# Mutating a minibinder against an SRPBCC family protein

The target was a bacterial SRPBCC family protein: MKHIYILFTICLTYNLGYTQMATAKEIAPNVSSKIKIKARVDTVWEYLLEFEKLSEFGSGIVSKSTTKGIGLGALRDVVFKDGTKRSEEVETVVPRFKKVGFKVLTPSKPFSRYYYSFQVNRANELECLVTLKSYYGLHNKKEKNQTKQKVEKELETLLKGLKKHFENQN

The starting binder: SEIKELAKKVIEAMKRLLKEYKGSKNAAKAQKFLSDFIKQAASGKMNEDLIEIYFKRFERIIKQ

Predicted complex (target, then binder):
């Protein structure tokens, strides 16, 4: 019985190590933006898992956000200030990396597909770095540069709102 | 598994808190959250860190 335990442990450890060593092809985001926030990494991470809070920190561009469920597979409906609407599903929750991501279910023009993710990294004991990445496809490639600029502004506005939320609550 | 066993213990703790704080103005919201937590636990897509985060959020909701 001792030898079976040892073999199982070694096999499990080796398989985990091999999986981590296997090259996983990471797709580059179309847009990546980041901001340093004077708040603890865990505090910001936990807040981002309250999906309805998008209308709070994103109030610069979002007028309403409602959520059904928690965690992976939760649904979020977003109404923007310009009147456009977006339905999202939580597709990614990776607690070890403090990463959460949202898939747009029926993306509107110009997008053929749209996914975005937040990741929170420790900067120090009192600060964190929040990275926001968007991955999308376009129906019309001629709109590439214009669309990228619009997405960049959206991500920057969301991150500035997130920073303001935590730094103005003192 | 140990994660499923932990989630069951946390579900029972949430149920006890609902009884203890039955007069809370957020009791209905806390019951909805518990229902969502049970669904998420049954999916097998939780780890110890998430369970702790969700329990803390439940406590915040019910203890107002």
């Amino acid at each position: 019985m001792k030898h079976i335990y040892i073999l199982f442990t070694i096999c499990l450890t080796y398989n985990l190590g091999y999986t981590q060593m296997a090259t996983a092809k990471e797709i580059a985001p179309n847009v990546s933006s980041k901001i340093k926030i004077k708040a603890r990494v865990d505090t910001v991470w936990e807040y981002l898992l309250e999906f309805e809070k998008l209308s709070e920190f994103g109030s610069g561009i979002v007028s309403k956000s409602t959520t059904k469920g928690i965690g992976l597979g939760a649904l979020r409906d977003v109404v923007f200030k310009d009147g456009t609407k977006r339905s999202e599903e939580v597709e990614t929750v990776v607690p070890r990396f403090k990463k959460v991501g949202f898939k747009v279910l029926t993306p509107s023009k110009p997008f053929s597909r749209y996914y975005y993710s937040f990741q929170v990294n420790r900067a120090n004991e009192l600060e964190c770095l929040v990275t926001l990445k968007s991955y999308y496809g376009l129906h019309n490639k001629k709109e590439k540069n214009q669309t990228k600029q619009k997405v960049e502004k959206e991500l920057e506005t969301l991150l500035k709102g997130l920073k303001k939320h935590f730094e103005n609550q003192n | 598994s140990e994660i499923k066993e932990l989630a069951k213990k946390v579900i029972e703790a949430m149920k006890r808190l609902l009884k203890e704080y039955k007069g809370s103005k957020n009791a209905a919201k806390a019951q909805k959250f518990l229902s969502d937590f049970i669904k998420q636990a049954a999916s097998g897509k939780m780890n110890e860190d998430l369970i702790e985060i969700y329990f803390k959020r439940f406590e915040r909701i019910i203890k107002q």

All structures and binding effects here were computed rather than measured, and may be mistaken.

1. The first round applied F37->E/D49->T to the binder. F37, in helix 2, only grazed target I70, and D49, in helix 3, had no lasting contact with the target. On this prediction, the pair would make binding much weaker, and the starting design remained the current lead. The variant could not be placed on the target with confidence. A charged glutamate may have been a poor substitute for a hydrophobic ring near I70, but its effect could not be separated from that of the threonine.

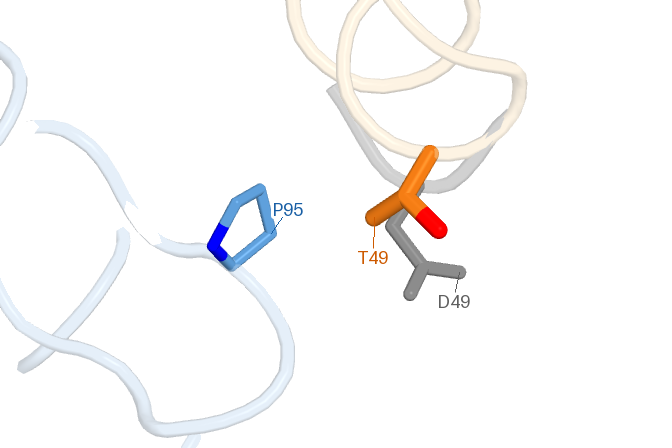
D49->T is shown near target P95, with the variant laid onto the earlier pose, the old side chain in gray, the new one in orange and target residues in blue. Dashes in these pictures mark polar contacts in a single prediction; the discussion ignores those that don't recur across predictions.

2. The mutation I53->E replaced a helix 3 isoleucine that lay against target E46 and L49. Once it was made, the predicted interaction was severely undermined, and the mutation was dropped. No reliable binding pose emerged. The glutamate probably gave up hydrophobic contact with target L49 while bringing a negative charge close to target E46.

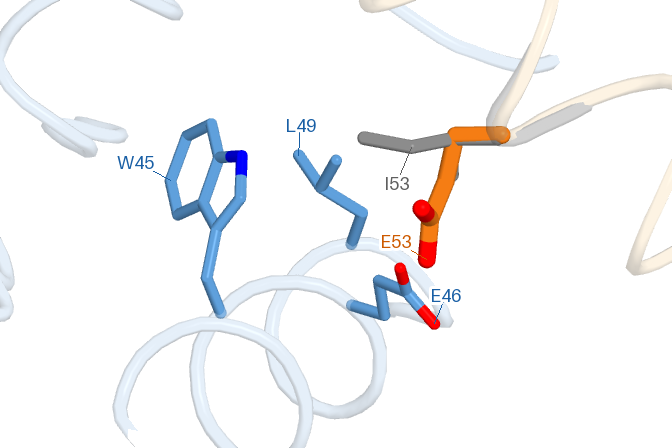
I53->E is shown with target W45, E46 and L49, the variant overlaid on the earlier pose.

3. Next came Y54->M, at a helix 3 tyrosine that rested on target I70. For binding to the target, this was computed to be strongly unfavorable, so the tyrosine stayed. The position of the variant on the target was uncertain. Methionine is also hydrophobic, which suggested that the site needed something more particular, perhaps the broad, rigid face of the tyrosine ring.

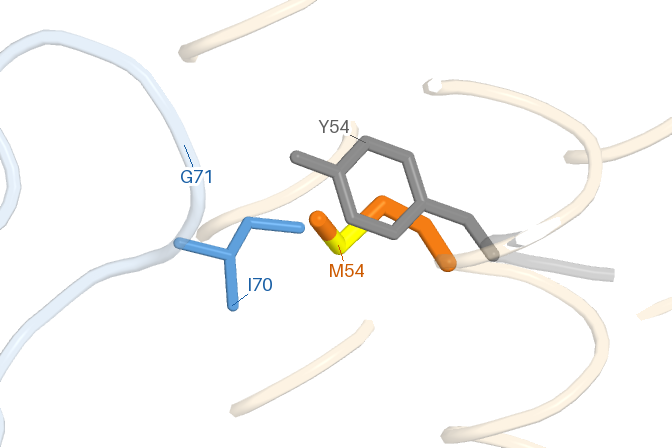
Y54->M is shown beside target I70 and G71.

4. Two mutations were made to the binder: F37->M/R60->A. F37 lightly brushed target I70, while R60, in helix 3, formed a salt bridge with target E50. The predicted outcome for binding was a steep decline, and neither was kept. There was no dependable pose to inspect. Alanine cannot form a salt bridge, which offered one likely reason, although losing the ring at position 37 may also have mattered.

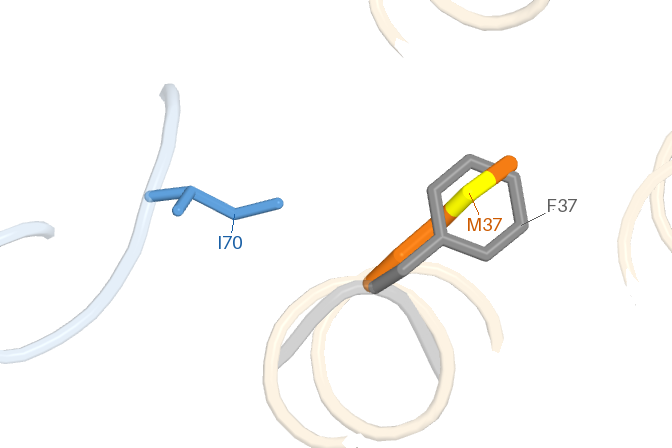
F37->M is shown near target I70.

5. The mutation K45->H altered the binder loop between helices 2 and 3, where the lysine leaned on target L72. On this prediction, it would make binding stronger, and the variant became the current lead. The histidine touched the same leucine, so the contacts alone did not explain the gain. A compact, mostly neutral ring may have suited that hydrophobic neighbor better than a flexible, charged chain.

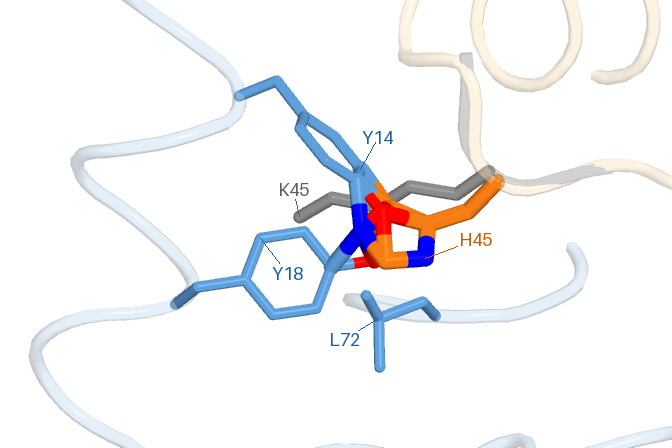
K45->H is shown with target Y14, Y18 and L72, the old binder laid onto the new pose.

6. This round combined S43->L/N47->I/Y54->S. Binder S43, in helix 2, had no regular partner on the target, the loop residue N47 lay against target P95, and Y54 met target I70. Once these mutations were made, the modelled interaction was greatly weakened, and all were discarded. The variant found no convincing pose. Removing the tyrosine ring was a plausible cause, since doing so had been costly in round 3, but the two new hydrophobic side chains could have contributed.

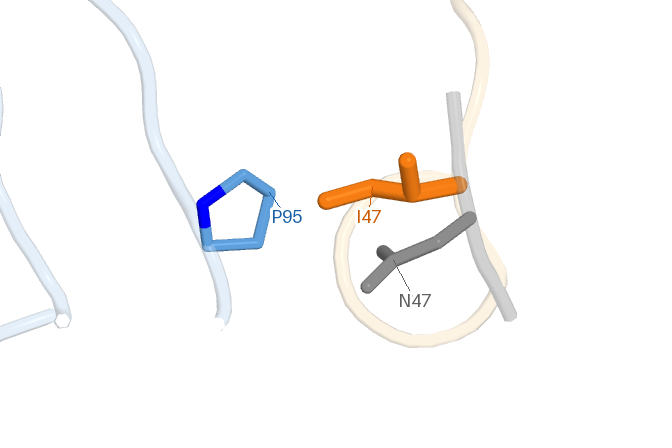
N47->I is shown near target P95, with the variant superimposed on the earlier pose.

7. The next variant carried F33->L/H45->F/R60->P. On the binder, F33 of helix 2 touched target I70, H45 touched target L72, and R60 paired with target E50. The set was predicted to be highly unfavorable for binding, and the current lead stood. No trustworthy complex was obtained. Proline removes the charge needed for the salt bridge and tends to disrupt a helix, making it a reasonable suspect. The mutations at positions 33 and 45 could not be judged separately.

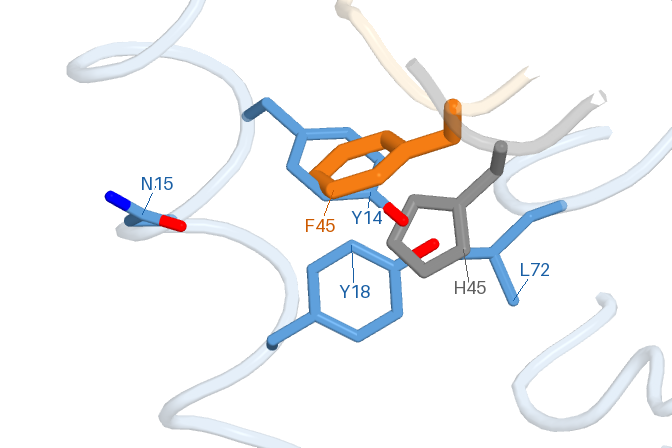
H45->F is shown among target Y14, N15, Y18 and L72, the variant laid onto the earlier pose.

8. The binder then received S43->A/E52->G, in helices 2 and 3 respectively. Neither original residue made a persistent contact with the target. The predicted outcome for binding was an improvement, and both mutations joined H45 in the current lead. The new residues made no such contacts either, so any explanation had to be indirect. Alanine favors helices more than serine does, and removing a glutamate may have eased the approach to an acidic part of the target. Glycine usually destabilizes helices, however, and neither mutation could be credited alone.

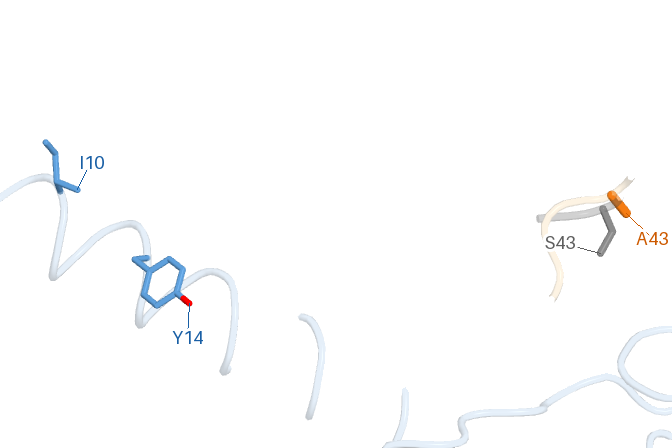
S43->A is shown with target I10 and Y14.

9. This round introduced F33->Y/Q40->W/Y54->E. All three original binder residues touched target I70. Q40, in helix 2, also lay against target G71 and hydrogen-bonded to the backbone of target I70 and L72. On this prediction, the combination would make binding far weaker, and it was rejected. The variant had no well-defined placement on the target. Tryptophan was unlikely to reproduce both bonds of the glutamine amide, and glutamate would have put a charge beside a hydrophobic side chain, so several losses may have added up.

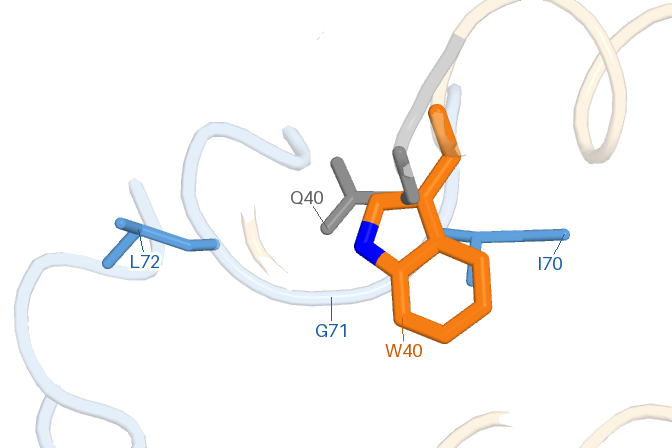
Q40->W is shown beside target I70, G71 and L72.

10. The mutations were N47->S/K56->R/Q64->N. Binder N47 rested on target P95, K56 in helix 3 formed a salt bridge with target E46, and the terminal Q64 had no stable contact. Once they were made, the predicted interaction was strengthened, and all three entered the current lead. R56 kept the bridge to E46, while S47 only skimmed P95.

Two unmutated binder residues also gained contacts: D49 hydrogen-bonded to target W45 and settled against target P95, and R60 added a salt bridge with target E46. The smaller serine may have made room for D49, or the arginine may have adjusted how helix 3 sat, but no variant distinguished these possibilities.

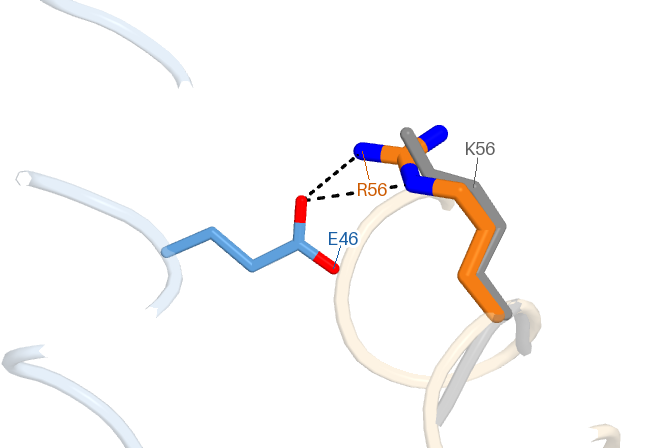
K56->R is shown with target E46.

11. Next came F37->I/Q40->N/R57->K. Binder F37 made slight contact with target I70, and Q40 bonded to the backbone of target I70 and L72. R57, in helix 3, hydrogen-bonded to the backbone of target L49 and lay against target E50. For binding, the set was computed to be strongly unfavorable, and it was not retained.

Some contacts were gained: I37 sat against target I70, K57 formed a salt bridge with target E50, and binder H45 bonded to the backbone of target L72. However, the shorter N40 held on only to I70, and K57 lacked the bond to target L49. The bond from binder D49 to target W45 and the bridge from binder R60 to target E46 also disappeared. The new contacts apparently could not replace what the longer glutamine and arginine had supported.

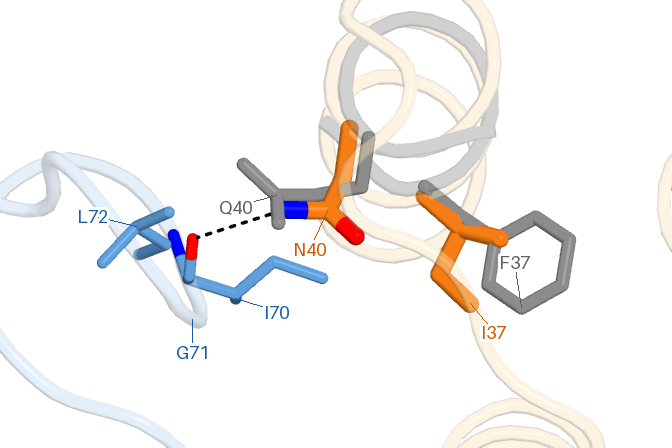
Q40->N and F37->I are shown with target I70, G71 and L72.

12. Three mutations were made to the binder: E2->M/Q40->L/D49->L. E2, in helix 1, had no consistent target contact. Q40 gripped the target loop from I70 to L72, while D49 bonded to target W45 and touched target P95. The predicted outcome for binding was a large decline, leaving the current lead unchanged. M2 did not engage the target. L40 still touched I70 and L49 of the binder still touched P95, but the hydrogen bonds at both positions were gone, as was the bridge from binder R60 to target E46. Hydrophobic contact seemed a poor replacement for these directional bonds.

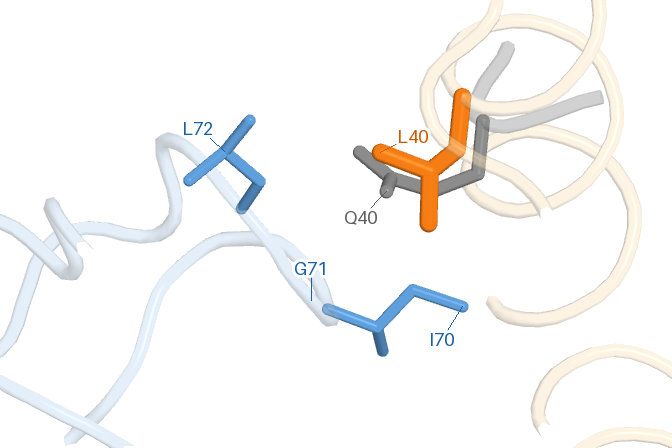
Q40->L is shown beside target I70, G71 and L72.

13. This round paired L50->F/R56->S in helix 3. Binder L50 nestled against target V93 and P95, and R56 formed a salt bridge with target E46. On this prediction, the pair would make binding much weaker, and both original residues stayed. No pose could be assigned with confidence. Phenylalanine may have been too bulky for the leucine's place, and serine had no charge to offer E46; either could have accounted for the result.

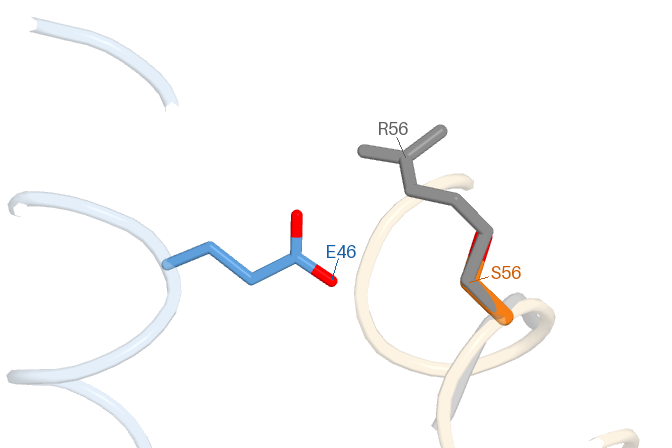
R56->S is shown near target E46, with the variant overlaid on the earlier pose.

14. The single mutation L50->P replaced the same binder leucine, the partner of target V93 and P95. Once it was made, the modelled interaction was badly undermined, and the proline was rejected. The bound arrangement was again uncertain. Proline has less reach than leucine and lacks a backbone NH, so it may have both reduced the hydrophobic contact and distorted this end of helix 3.

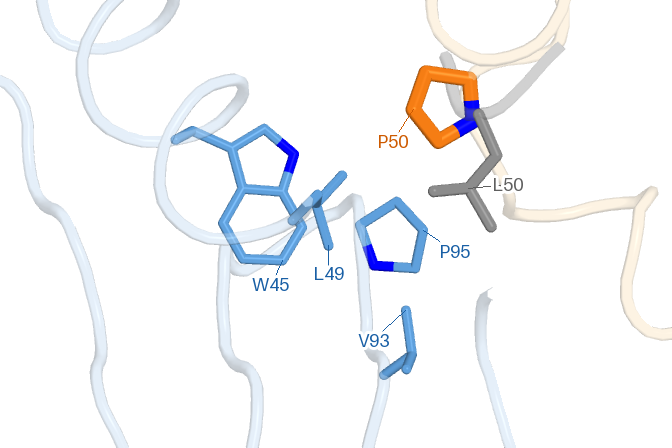
L50->P is shown with target W45, L49, V93 and P95.

15. The next variant carried I3->T/G52->E/Y54->H, with position 52 returning to its starting residue. Binder I3, in helix 1, and G52 had no sustained target contacts, whereas Y54 lay on target I70. The combination was predicted to be highly unfavorable for binding and was set aside. H54 still touched I70, and T3 and E52 did not engage the target, but binder R57 lost its bond to the backbone of target L49. The smaller, more polar ring may have seated helix 3 less well. The restored negative charge or a less stable helix 1 could also have played a part.

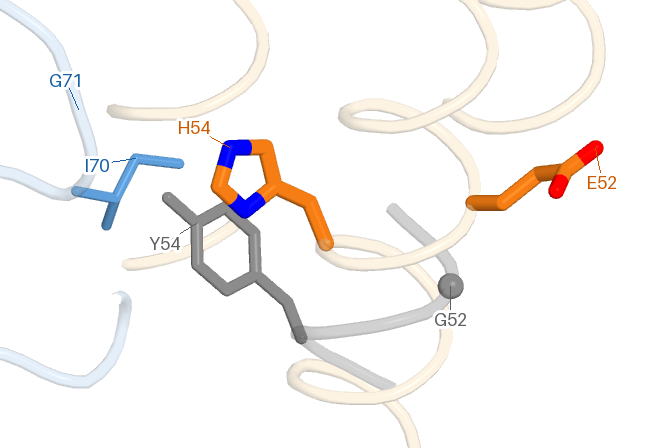
Y54->H and G52->E are shown with target I70 and G71.

16. One mutation was made to the binder: E2->S, at a helix 1 position with no lasting target contact. The predicted outcome for binding was essentially no change, and the current lead kept its glutamate. The serine had no lasting contact either, consistent with a position that contributed little to the interface.

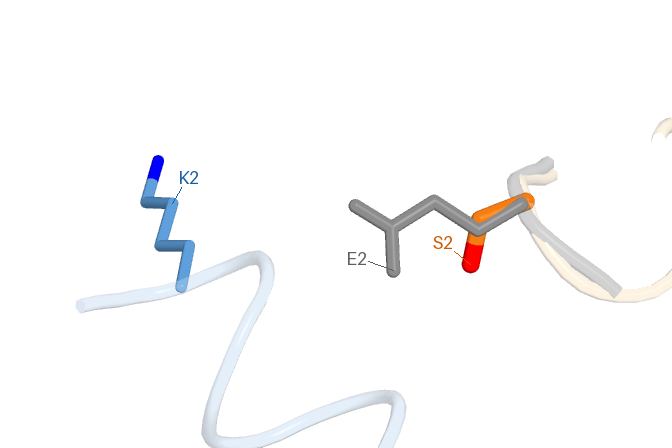
E2->S on the binder is shown with target K2.

The best design overall came from round 10 and carried S43->A/K45->H/N47->S/E52->G/K56->R/Q64->N. It was predicted to bind far better than the starting design, and its interface was modelled with confidence.

Its sequence: SEIKELAKKVIEAMKRLLKEYKGSKNAAKAQKFLSDFIKQAAAGHMSEDLIGIYFRRFERIIKN

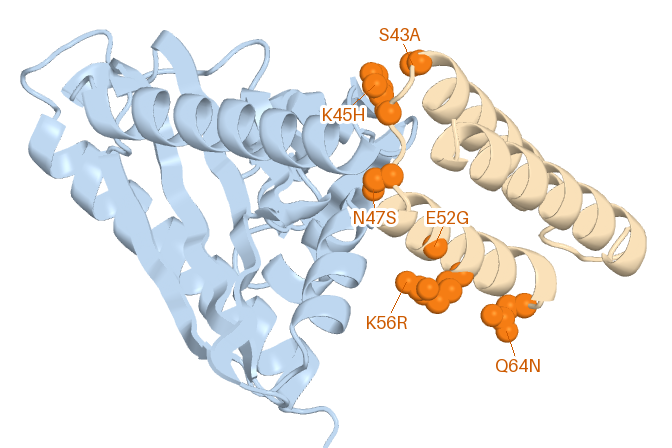
The whole final complex is shown with the target in pale blue, the binder in pale orange and the side chains that differ from the start as orange spheres.

The predictions favored a binder that engaged three patches of this target. At the target loop from G69 to L72, binder F33 and Y54 set aromatic rings against I70, D36 lay against G69 and I70, and Q40 supplied an amide long enough to reach two backbone groups. Histidine was preferred to lysine at binder position 45, beside target L72. At the second patch, binder L50 provided a medium-sized hydrophobic side chain for target V93 and P95, while binder D49 accepted a hydrogen bond from target W45. At the acidic patch of target E46 and E50, the favored arrangement had arginines at binder positions 56, 57 and 60, with the hydrophobic I53 against target E46 and L49.

The clearest things to avoid, each predicted from a single mutation, were a negative charge at binder position 53, methionine in place of Y54, and proline at position 50. Every variant that replaced F33, F37, Q40, D49, R57 or R60, or removed the charge at position 56, was also predicted to bind far worse, though each carried other mutations too. The predictions thus favored preserving the rings, backbone hydrogen bonds and salt bridges, and making modest substitutions around them.